# Designing a minibinder for a CBS domain-containing protein from Bacillota

Target sequence: MNVISLVTPKAQVAYLYDDFTIRQGLEKLRAHGYTAIPVLSREGQYLGTVSEGDFLWQILDQNDNSLRSQEKLPLRRILRKGFNPAVRIDVTMGELLERSMRQSFIPVVDDRGAFVGIVTRQTIIRRLTKPNVDLDEDACYVMTPACSSGVMDASRN

Starting binder: SNLVEKLVTYIIEILVPDEETGEIYWNPKYSAYAFNKMKKKMFELLEKGKSEETIRKEIYKLYEKLKKEYKELLEAQ

In silico complex, binder last:
């Protein structure tokens, strides 16, 4: 089983553009019943993910604490650095498995940062319940801190 | 959810280190190897008609063995 076979492609994923207003973003998030949604540039680059809580915290952190004063600001204003980080298509299945415990969905990008789609925890679990579907093992025979997901990911948690 | 989904979820959960305890880091290659071994054991026991409780116990025993092997590999590097 490889990463590409698990991807829900961009055409089937709800996402926002970073130049949407906060009001437009909130309305679209609520209309789909999502708790979090990917945010792209108009050129298709993955910029981050915004949650319901991000809208709330932005409003409460402003001086006037009202949606009306902020609803016309661009959505890029509420993007968190490093929240819900993407993986590249060449991510190992072991790293993808570990990410699935930390992120309910995992954005997937190409080598230029363009958004390709998402992988969900549910899709990973459903695929792994099949008896003849195994995770791909790579040929790395030497275990080093650079090969360990704990050195790269757990230290930043 | 069905029993197979519960057991696969259990395997994934015990492979992910507990951040609070600072348990062993899983190498991506070793995480895939360990998962595949435990899943194979799970299906062998299911085919033998073992109970969920027995399967969970046997999977955990295998996990402990694999964790010890991984720790030894790290020390040998």
């Amino acid at each position: 089983m490889n990463v590409i076979s698990l991807v829900t492609p961009k055409a089937q994923v709800a996402y926002l553009y970073d130049d949407f207003t906060i009001r437009q973003g909130l309305e679209k998030l609520r209309a789909h019943g999502y708790t979090a949604i990917p945010v792209l540039s108009r050129e298709g680059q993955y910029l981050g993910t915004v949650s319901e809580g991000d809208f709330l915290w932005q409003i409460l952190d402003q001086n006037d604490n009202s949606l009306r004063s902020q609803e016309k600001l661009p959505l890029r204003r509420i993007l968190r650095k490093g929240f819900n980080p993407a993986v590249r298509i060449d991510v190992t299945m072991g790293e993808l498995l570990e990410r699935s415990m930390r992120q309910s969905f995992i954005p997937v990008v190409d080598d230029r940062g363009a958004f390709v789609g998402i992988v969900t925890r549910q899709t990973i679990i459903r695929r792994l319940t099949k008896p003849n579907v195994d995770l791909d093992e790579d040929a790395c025979y030497v275990m080093t801190p650079a090969c360990s997901s704990g050195v790269m990911d757990a230290s930043r948690n | 959810s069905n029993l197979v989904e519960k057991l696969v979820t259990y395997i994934i959960e015990i492979l992910v280190p507990d951040e609070e305890t600072g348990e062993i880091y899983w190498n991506p290659k070793y995480s895939a190897y360990a998962f595949n071994k435990m899943k194979k054991k799970m299906f062998e026991l299911l085919e033998k008609g073992k109970s969920e409780e027995t399967i969970r116990k046997e999977i955990y025993k295998l996990y402990e063995k694999l964790k010890k092997e991984y720790k030894e590999l790290l020390e040998a590097q």

No laboratory measurements are involved: every structure and every effect on binding here is a computational prediction.

## Binder position 39 and the target backbone

The first design applies E19L+N36H+K39L to the starting binder. E19 has no lasting contact, N36 hydrogen-bonds to the target's L135 backbone and E137, and K39 to the backbone of the target's L128, K130 and V133. Which way does predicted binding move?

Sharply downward, and no reliable complex emerges. Leucine cannot donate lysine's side-chain hydrogen bonds, a plausible cause, though the other swaps may contribute. The starting binder remains the working design.

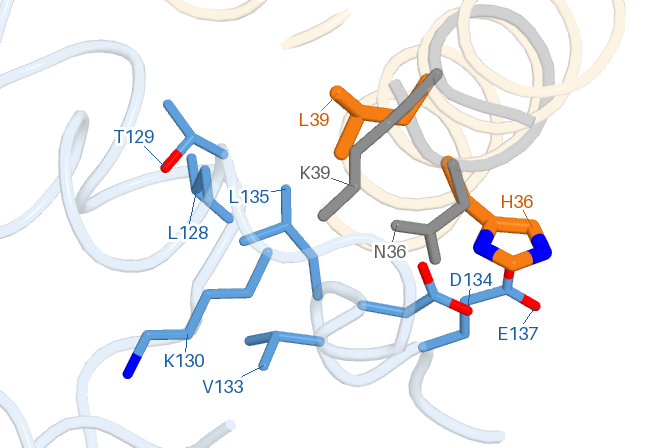
K39L and N36H on the earlier pose near target L128, K130, V133 and L135, with old side chains gray, new ones orange and target residues blue. Here and below, any dashes link polar atoms that lie close in one sampled model; the discussion ignores those that don't recur across predictions.

Next is V4R+A32I+K39R. V4 rests on the target's T129 and A32 on its L135, while K39 makes the backbone bonds just described. Is this variant expected to bind less or more avidly?

Far more avidly, and it becomes the working design. The pose shifts: R4 hydrogen-bonds to the target's T129 backbone, R39 to that of L128 and K130, and I32 lies against G94. Binder I12, F35 and F43 gain packing, although N36 loses its backbone bond. Arginine probably suits the exposed carbonyls where the target's helix ends, and isoleucine may fill the space over glycine, but their shares cannot be separated.

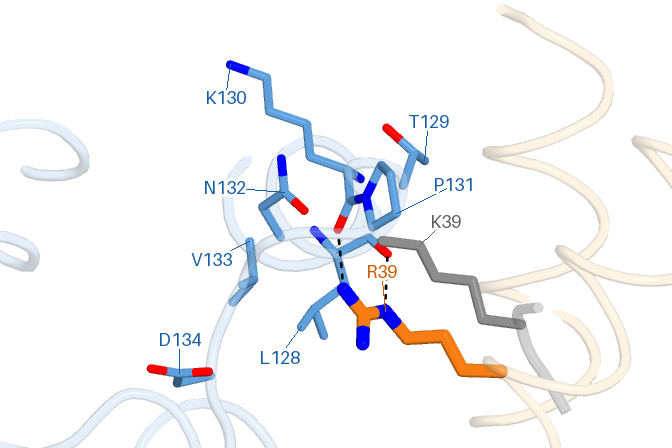
K39R beside the target stretch from L128 to D134.

In R4V+T9V+I11L+F43Y, the binder gives up R4, bonded to the target's T129, and F43, which lies over T129, K130 and P131. T9 only grazes target I125, and I11 has no regular partner. Is predicted binding gained or reduced?

Greatly reduced, with no dependable pose, so the swaps are dropped. Valine cannot keep R4's hydrogen bond, which may matter, although the starting binder docks with valine there.

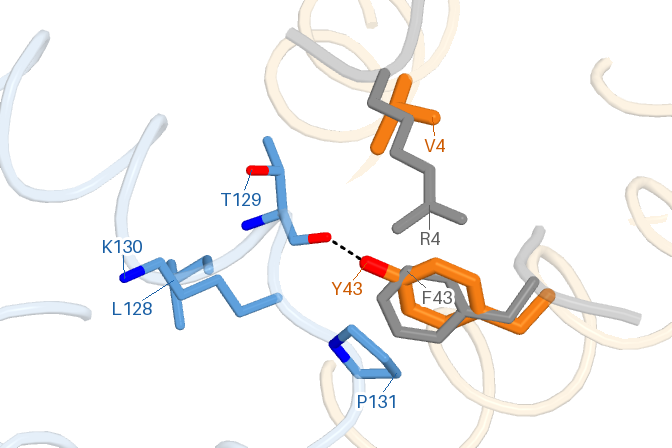
F43Y and R4V near target L128, T129, K130 and P131.

Consider E5R+S31N+R39K+L73M. E5 forms a salt bridge with the target's R126, S31 brushes its E98 and M101, R39 holds its backbone, and L73 touches its P145. Is complex formation favoured or disfavoured in the model?

Strongly disfavoured, and the binder cannot be placed with confidence. E5R would set a positive charge near R126, a likely penalty. Lysine at 39 bonds to the backbone in the starting design, so it is a less obvious culprit. The working design stands.

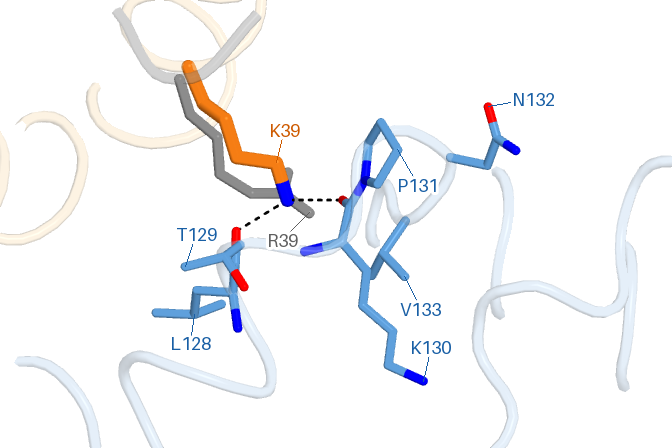
R39K alongside target residues L128 to V133.

R4A+N27Y+Y33A+R39L replaces both arginines that bond to the target backbone, along with Y33, which touches the target's V142, and N27, which has no steady contact. In what direction, if any, should predicted binding move?

Steeply downward, without a trustworthy complex, and nothing is kept. Neither alanine nor leucine offers a side-chain donor, so losing the bonds at the end of the target's helix is a reasonable explanation.

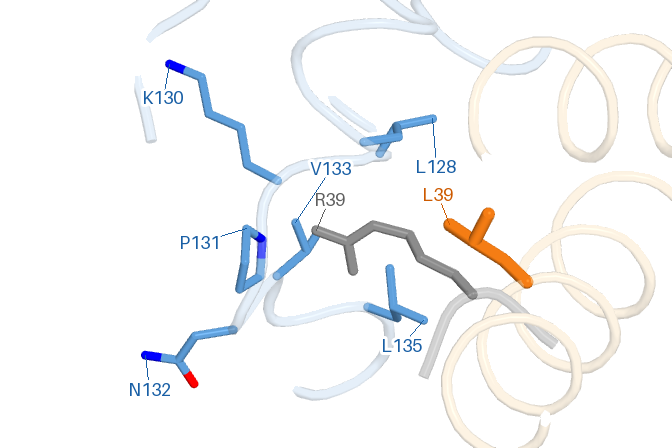
R39L near target L128, K130, P131 and V133.

## The face of the binder's second helix

Now take L15M+K29W+I32S. L15 sits on the target's M101, I32 on its G94, and K29 against its Y141 and the like-charged R156. Would this variant be predicted to bind less or more avidly than the working design?

Much less avidly, so it is set aside. In a shifted pose, M15 still meets M101 and W29 finds the target's A139 and M143, but S32 only skims its surroundings. Serine is probably too small and polar to replace isoleucine's packing.

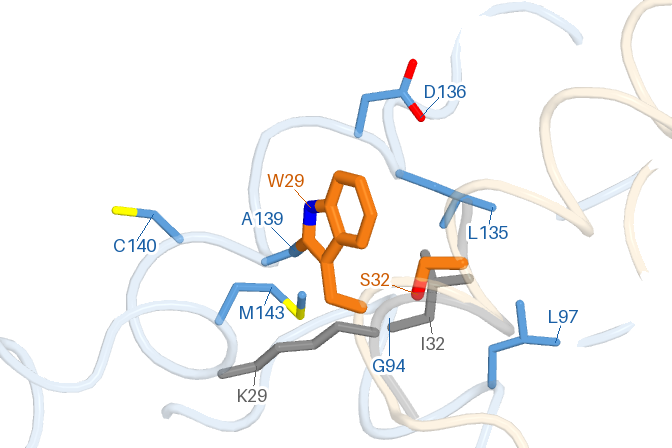
K29W and I32S near target G94, L97, A139 and M143, with the old binder laid onto the new pose.

With K29F+F35M+N36D+L73F, the change reaches F35, nestled among the target's L97, L128 and L135. K29 lies by target Y141 and R156, N36 by L135 and L73 by P145. Does the model gain or lose binding?

It loses a great deal, and the swaps are discarded. The binder moves, F29 and F73 reach the target's V151 and M152, and D36 stays on L135. However, M35 makes only glancing contact, and binder I12 leaves L97. New peripheral contacts apparently cannot repay looser packing on the leucines.

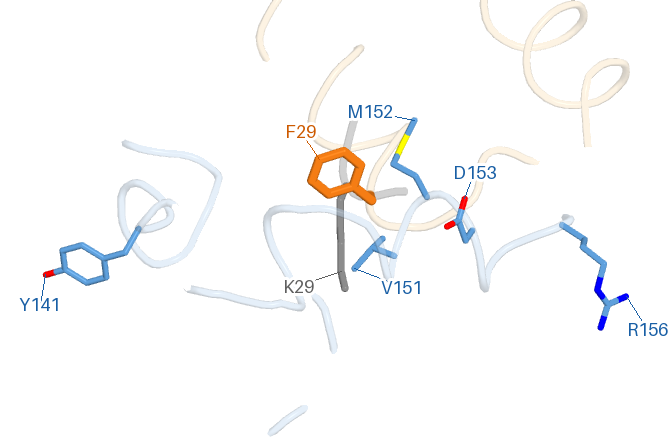
K29F among target Y141, V151, M152 and R156.

V8W+K29A+N36R alters V8, which fits against the target's I125, L128 and T129, as well as K29 beside its Y141 and N36 beside its L135. Do the predictions favour or disfavour the complex?

They disfavour it heavily and yield no convincing pose. Tryptophan may be too bulky for valine's place, and any relief from removing the charge near target R156 does not rescue the design. The working design is unchanged.

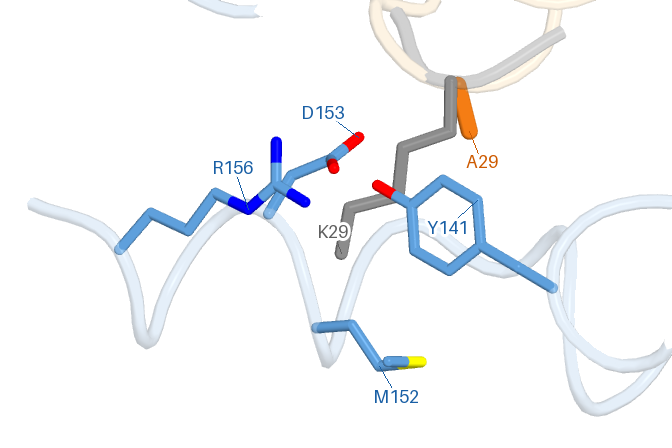
K29A on the earlier pose, near target Y141, M152, D153 and R156.

The swaps L15F+I32V+F35E all affect nonpolar contacts: L15 with the target's M101, I32 with its G94, and F35 with its leucine cluster. Where does computed binding go?

Far downward, with no credible docking, so none is adopted. Glutamate at 35 is the likeliest trouble, since burying a charge among leucines costs it water and supplies no partner.

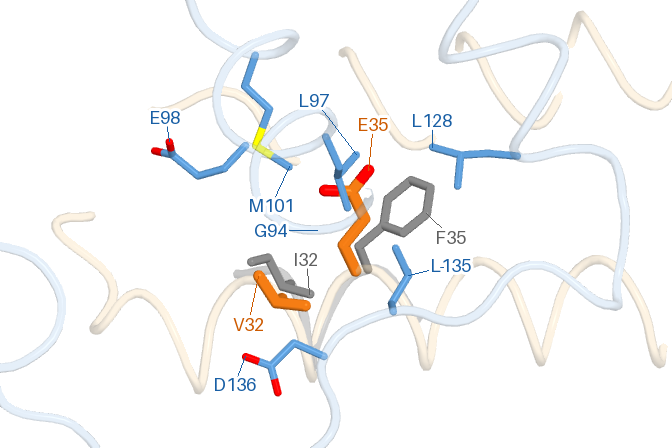
I32V and F35E on the earlier pose, near target G94, L97, L128 and L135.

K29V+S31W+F35W changes K29 by the target's Y141, S31 at the fringe of its E98 and M101, and F35 on its leucines. Is weaker or tighter binding expected?

Much weaker. The model settles on no clear arrangement, and the working design stays. Two tryptophans one helical turn apart may crowd this face, though neither is tested alone.

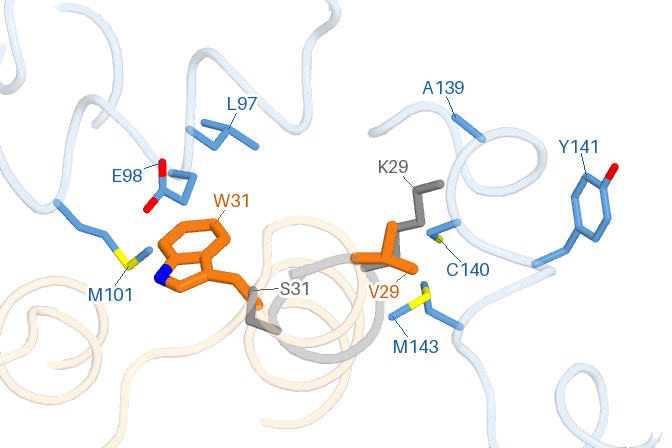
K29V and S31W near target E98, M101 and Y141.

In K29L+I32E+R39L+Q77R, the outgoing residues are K29 at the target's Y141, I32 at its G94, R39 at its backbone and Q77 at its P145. Is predicted affinity gained or reduced?

Severely reduced, leaving the pose uncertain, and the design is rejected. Leucine again removes the donors at 39, while E32 would bring a negative charge toward the target's acidic E95 and D136. Either could be costly.

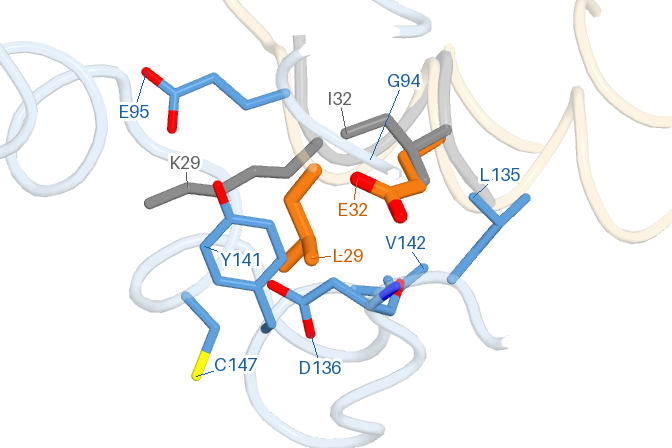
I32E and K29L on the earlier pose, near target G94, E95, D136 and Y141.

What about R4N+P28E+F35Y+N36L? R4 bonds to the target's T129, P28 lies on its E98, F35 covers its leucines and N36 touches its L135. Is the modelled complex favoured or disfavoured?

Disfavoured by a wide margin, with no reliable structure, so these swaps go too. E28 would face another glutamate, Y35 could bury a hydroxyl, and asparagine may be too short to make R4's bond.

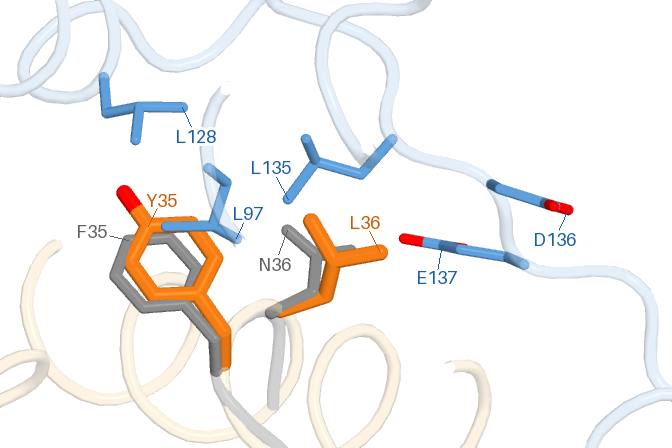
F35Y and N36L on the earlier pose, near target L97, L128 and L135.

## Where the binder's first two helices meet the target

I12Y+K29M+F35N involves both helices. I12 contacts the target's L97 and I125, K29 its Y141 and R156, and F35 its L97, L128 and L135. In which direction does predicted binding move?

A long way downward, and the working design holds. In a new pose, Y12 hydrogen-bonds to the target's S100, M29 meets its A139 and C140, and binder K40 pairs with its D134. Yet N35 retains only L135, and R39 loses its bonds to L128 and K130. Those losses seem to outweigh the additions.

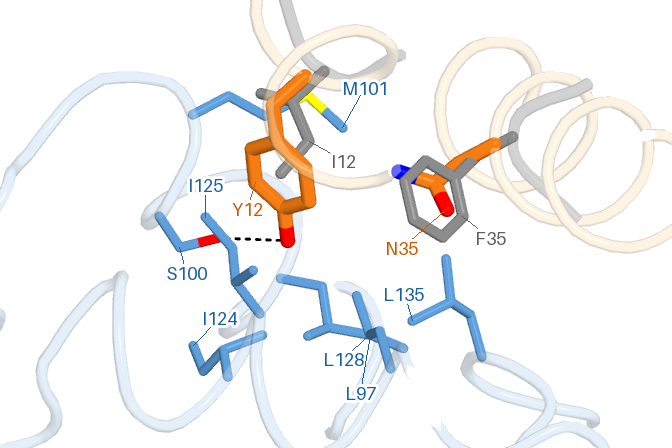
I12Y and F35N among target L97, S100, M101, I125, L128 and L135.

Next comes V8I+I11M+V16R+K65E. V8 touches the target's I125, L128 and T129, and V16 its M101, while I11 and K65 have no persistent contact. Should this variant bind less or more avidly in the model?

More avidly, and it becomes the working design. I8 packs against I125 and L128. R16 keeps the M101 contact and adds a hydrogen bond to its backbone, despite the target's positive R121 nearby, and binder F35 now reaches M101 too. M11 and E65 stay off the target, so positions 8 and 16 are the likelier sources of the gain, though no swap is isolated.

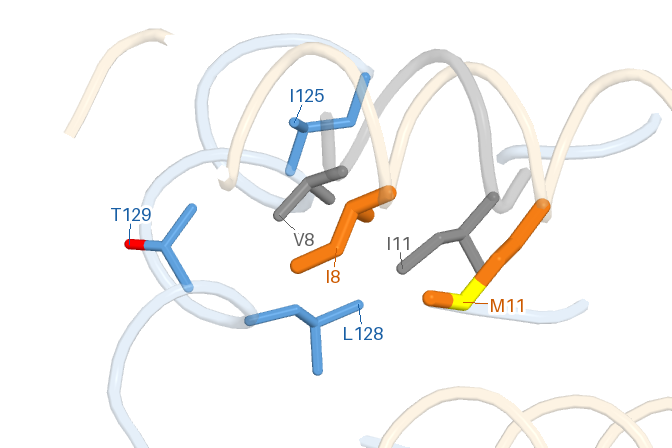
V8I and I11M with target I125, L128 and T129.

Then take R39Y+Y70M+Q77M. In the new working design, R39 bonds to the target backbone at L128, K130 and V133, whereas Y70 and Q77 make only faint contact around its A154. Is binding predicted to be gained or reduced?

Sharply reduced, with no well-defined complex, and the swaps are abandoned. Since the other two residues contribute little contact, suspicion falls on R39Y: a single hydroxyl on a rigid ring is unlikely to reach carbonyls as arginine does.

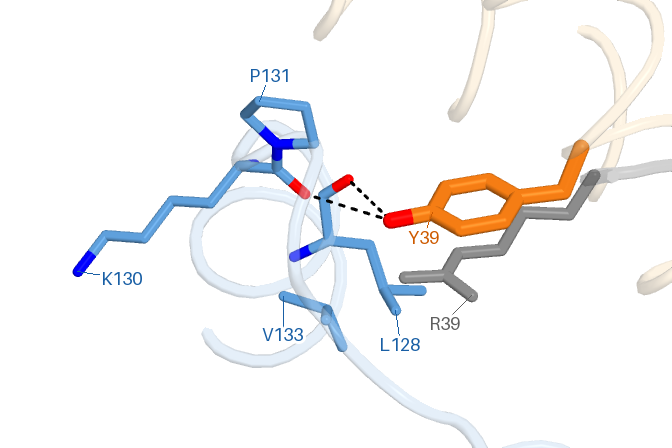
R39Y beside target L128, K130, P131 and V133.

R4K+I32V+F43Y+L73E changes R4, bonded to the target's T129; I32, against its G94, E98 and D138; F43, over its T129 and P131; and L73, on its M152. Is computed complex formation favoured or disfavoured?

Strongly disfavoured, so the working design is retained. Y43 gains backbone bonds to the target's T129 and K130, but K4 only packs, V32 keeps just G94, and E73 loses contact. Binder F35 also leaves M101, and R39 loses its L128 bond. Several small losses probably add up.

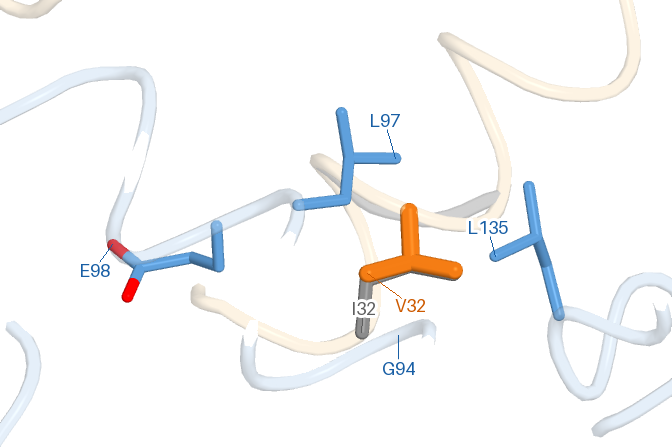
I32V near target G94, L97, E98 and L135, with the old binder laid onto the new pose.

Consider I8L+N27D+Y33K+F43Y. I8 rests on the target's I125 and L128, N27 bonds to its D153 backbone, Y33 touches its T144, and F43 covers its T129 and P131. Which way does predicted binding go?

Far downward, and the swaps are not kept. The pose shifts and D27 loses contact, perhaps repelled by D153. However, L8 still packs, K33 forms a salt bridge with the target's D138, and Y43 bonds to the backbone of L128 and T129. The contacts do not explain so large a drop.

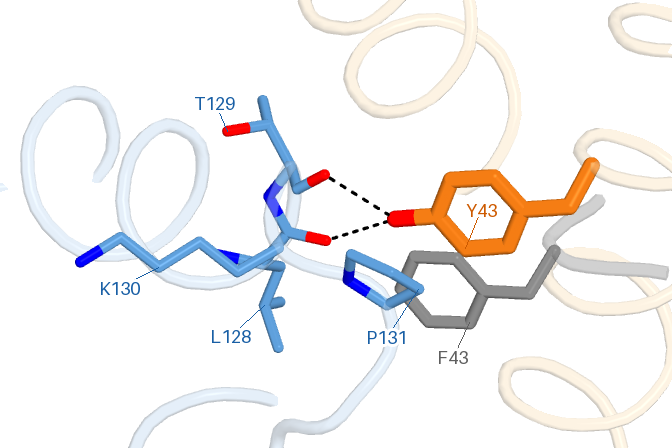
F43Y against target L128, T129, K130 and P131.

## What this target wants from a binder

The best design carries V4R+V8I+I11M+V16R+A32I+K39R+K65E. It has a confidently modelled interface and is predicted to bind far better than the start.

Final binder: SNLREKLITYMIEILRPDEETGEIYWNPKYSIYAFNKMRKKMFELLEKGKSEETIRKEIYKLYEELKKEYKELLEAQ

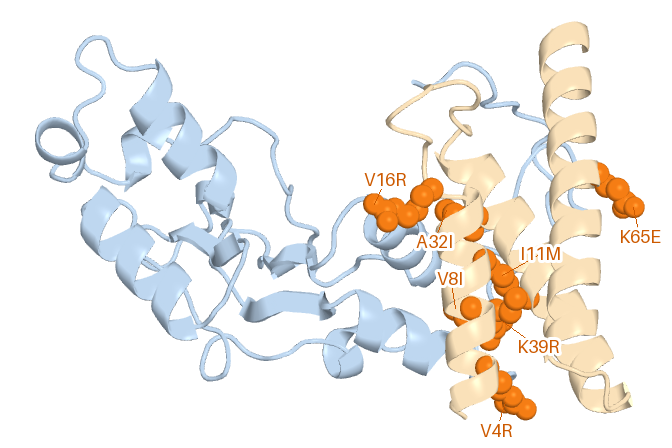
The final complex, with the target pale blue, the binder pale orange and side chains that differ from the start as orange spheres.

The predictions favour a nonpolar centre. Binder I8, I12, L15 and F35 cover the target's L97, M101, I125, L128 and L135, with I32 over G94 and F43 on T129 and P131. Around this centre they favour long hydrogen-bond donors that reach the target backbone: R4 to T129, R16 to M101, and R39 to L128, K130 and V133. Acidic or polar partners complete the edge, with binder E5 bonding to target Q122, and binder N36 and K40 engaging target D136.

Because the swaps always come in groups, individual preferences remain inferences. The predictions argue against replacing F35, removing the donors at 4 or 39, shrinking or charging I32, and putting tryptophan at 8 or 31. They also caution against introducing like charges at 5, 27 or 28. Every design with F43Y or a replacement for K29 fares much worse in the models, even those that gain hydrogen bonds or salt bridges, so the favoured course is to preserve the central packing and backbone bonds before adding contacts elsewhere.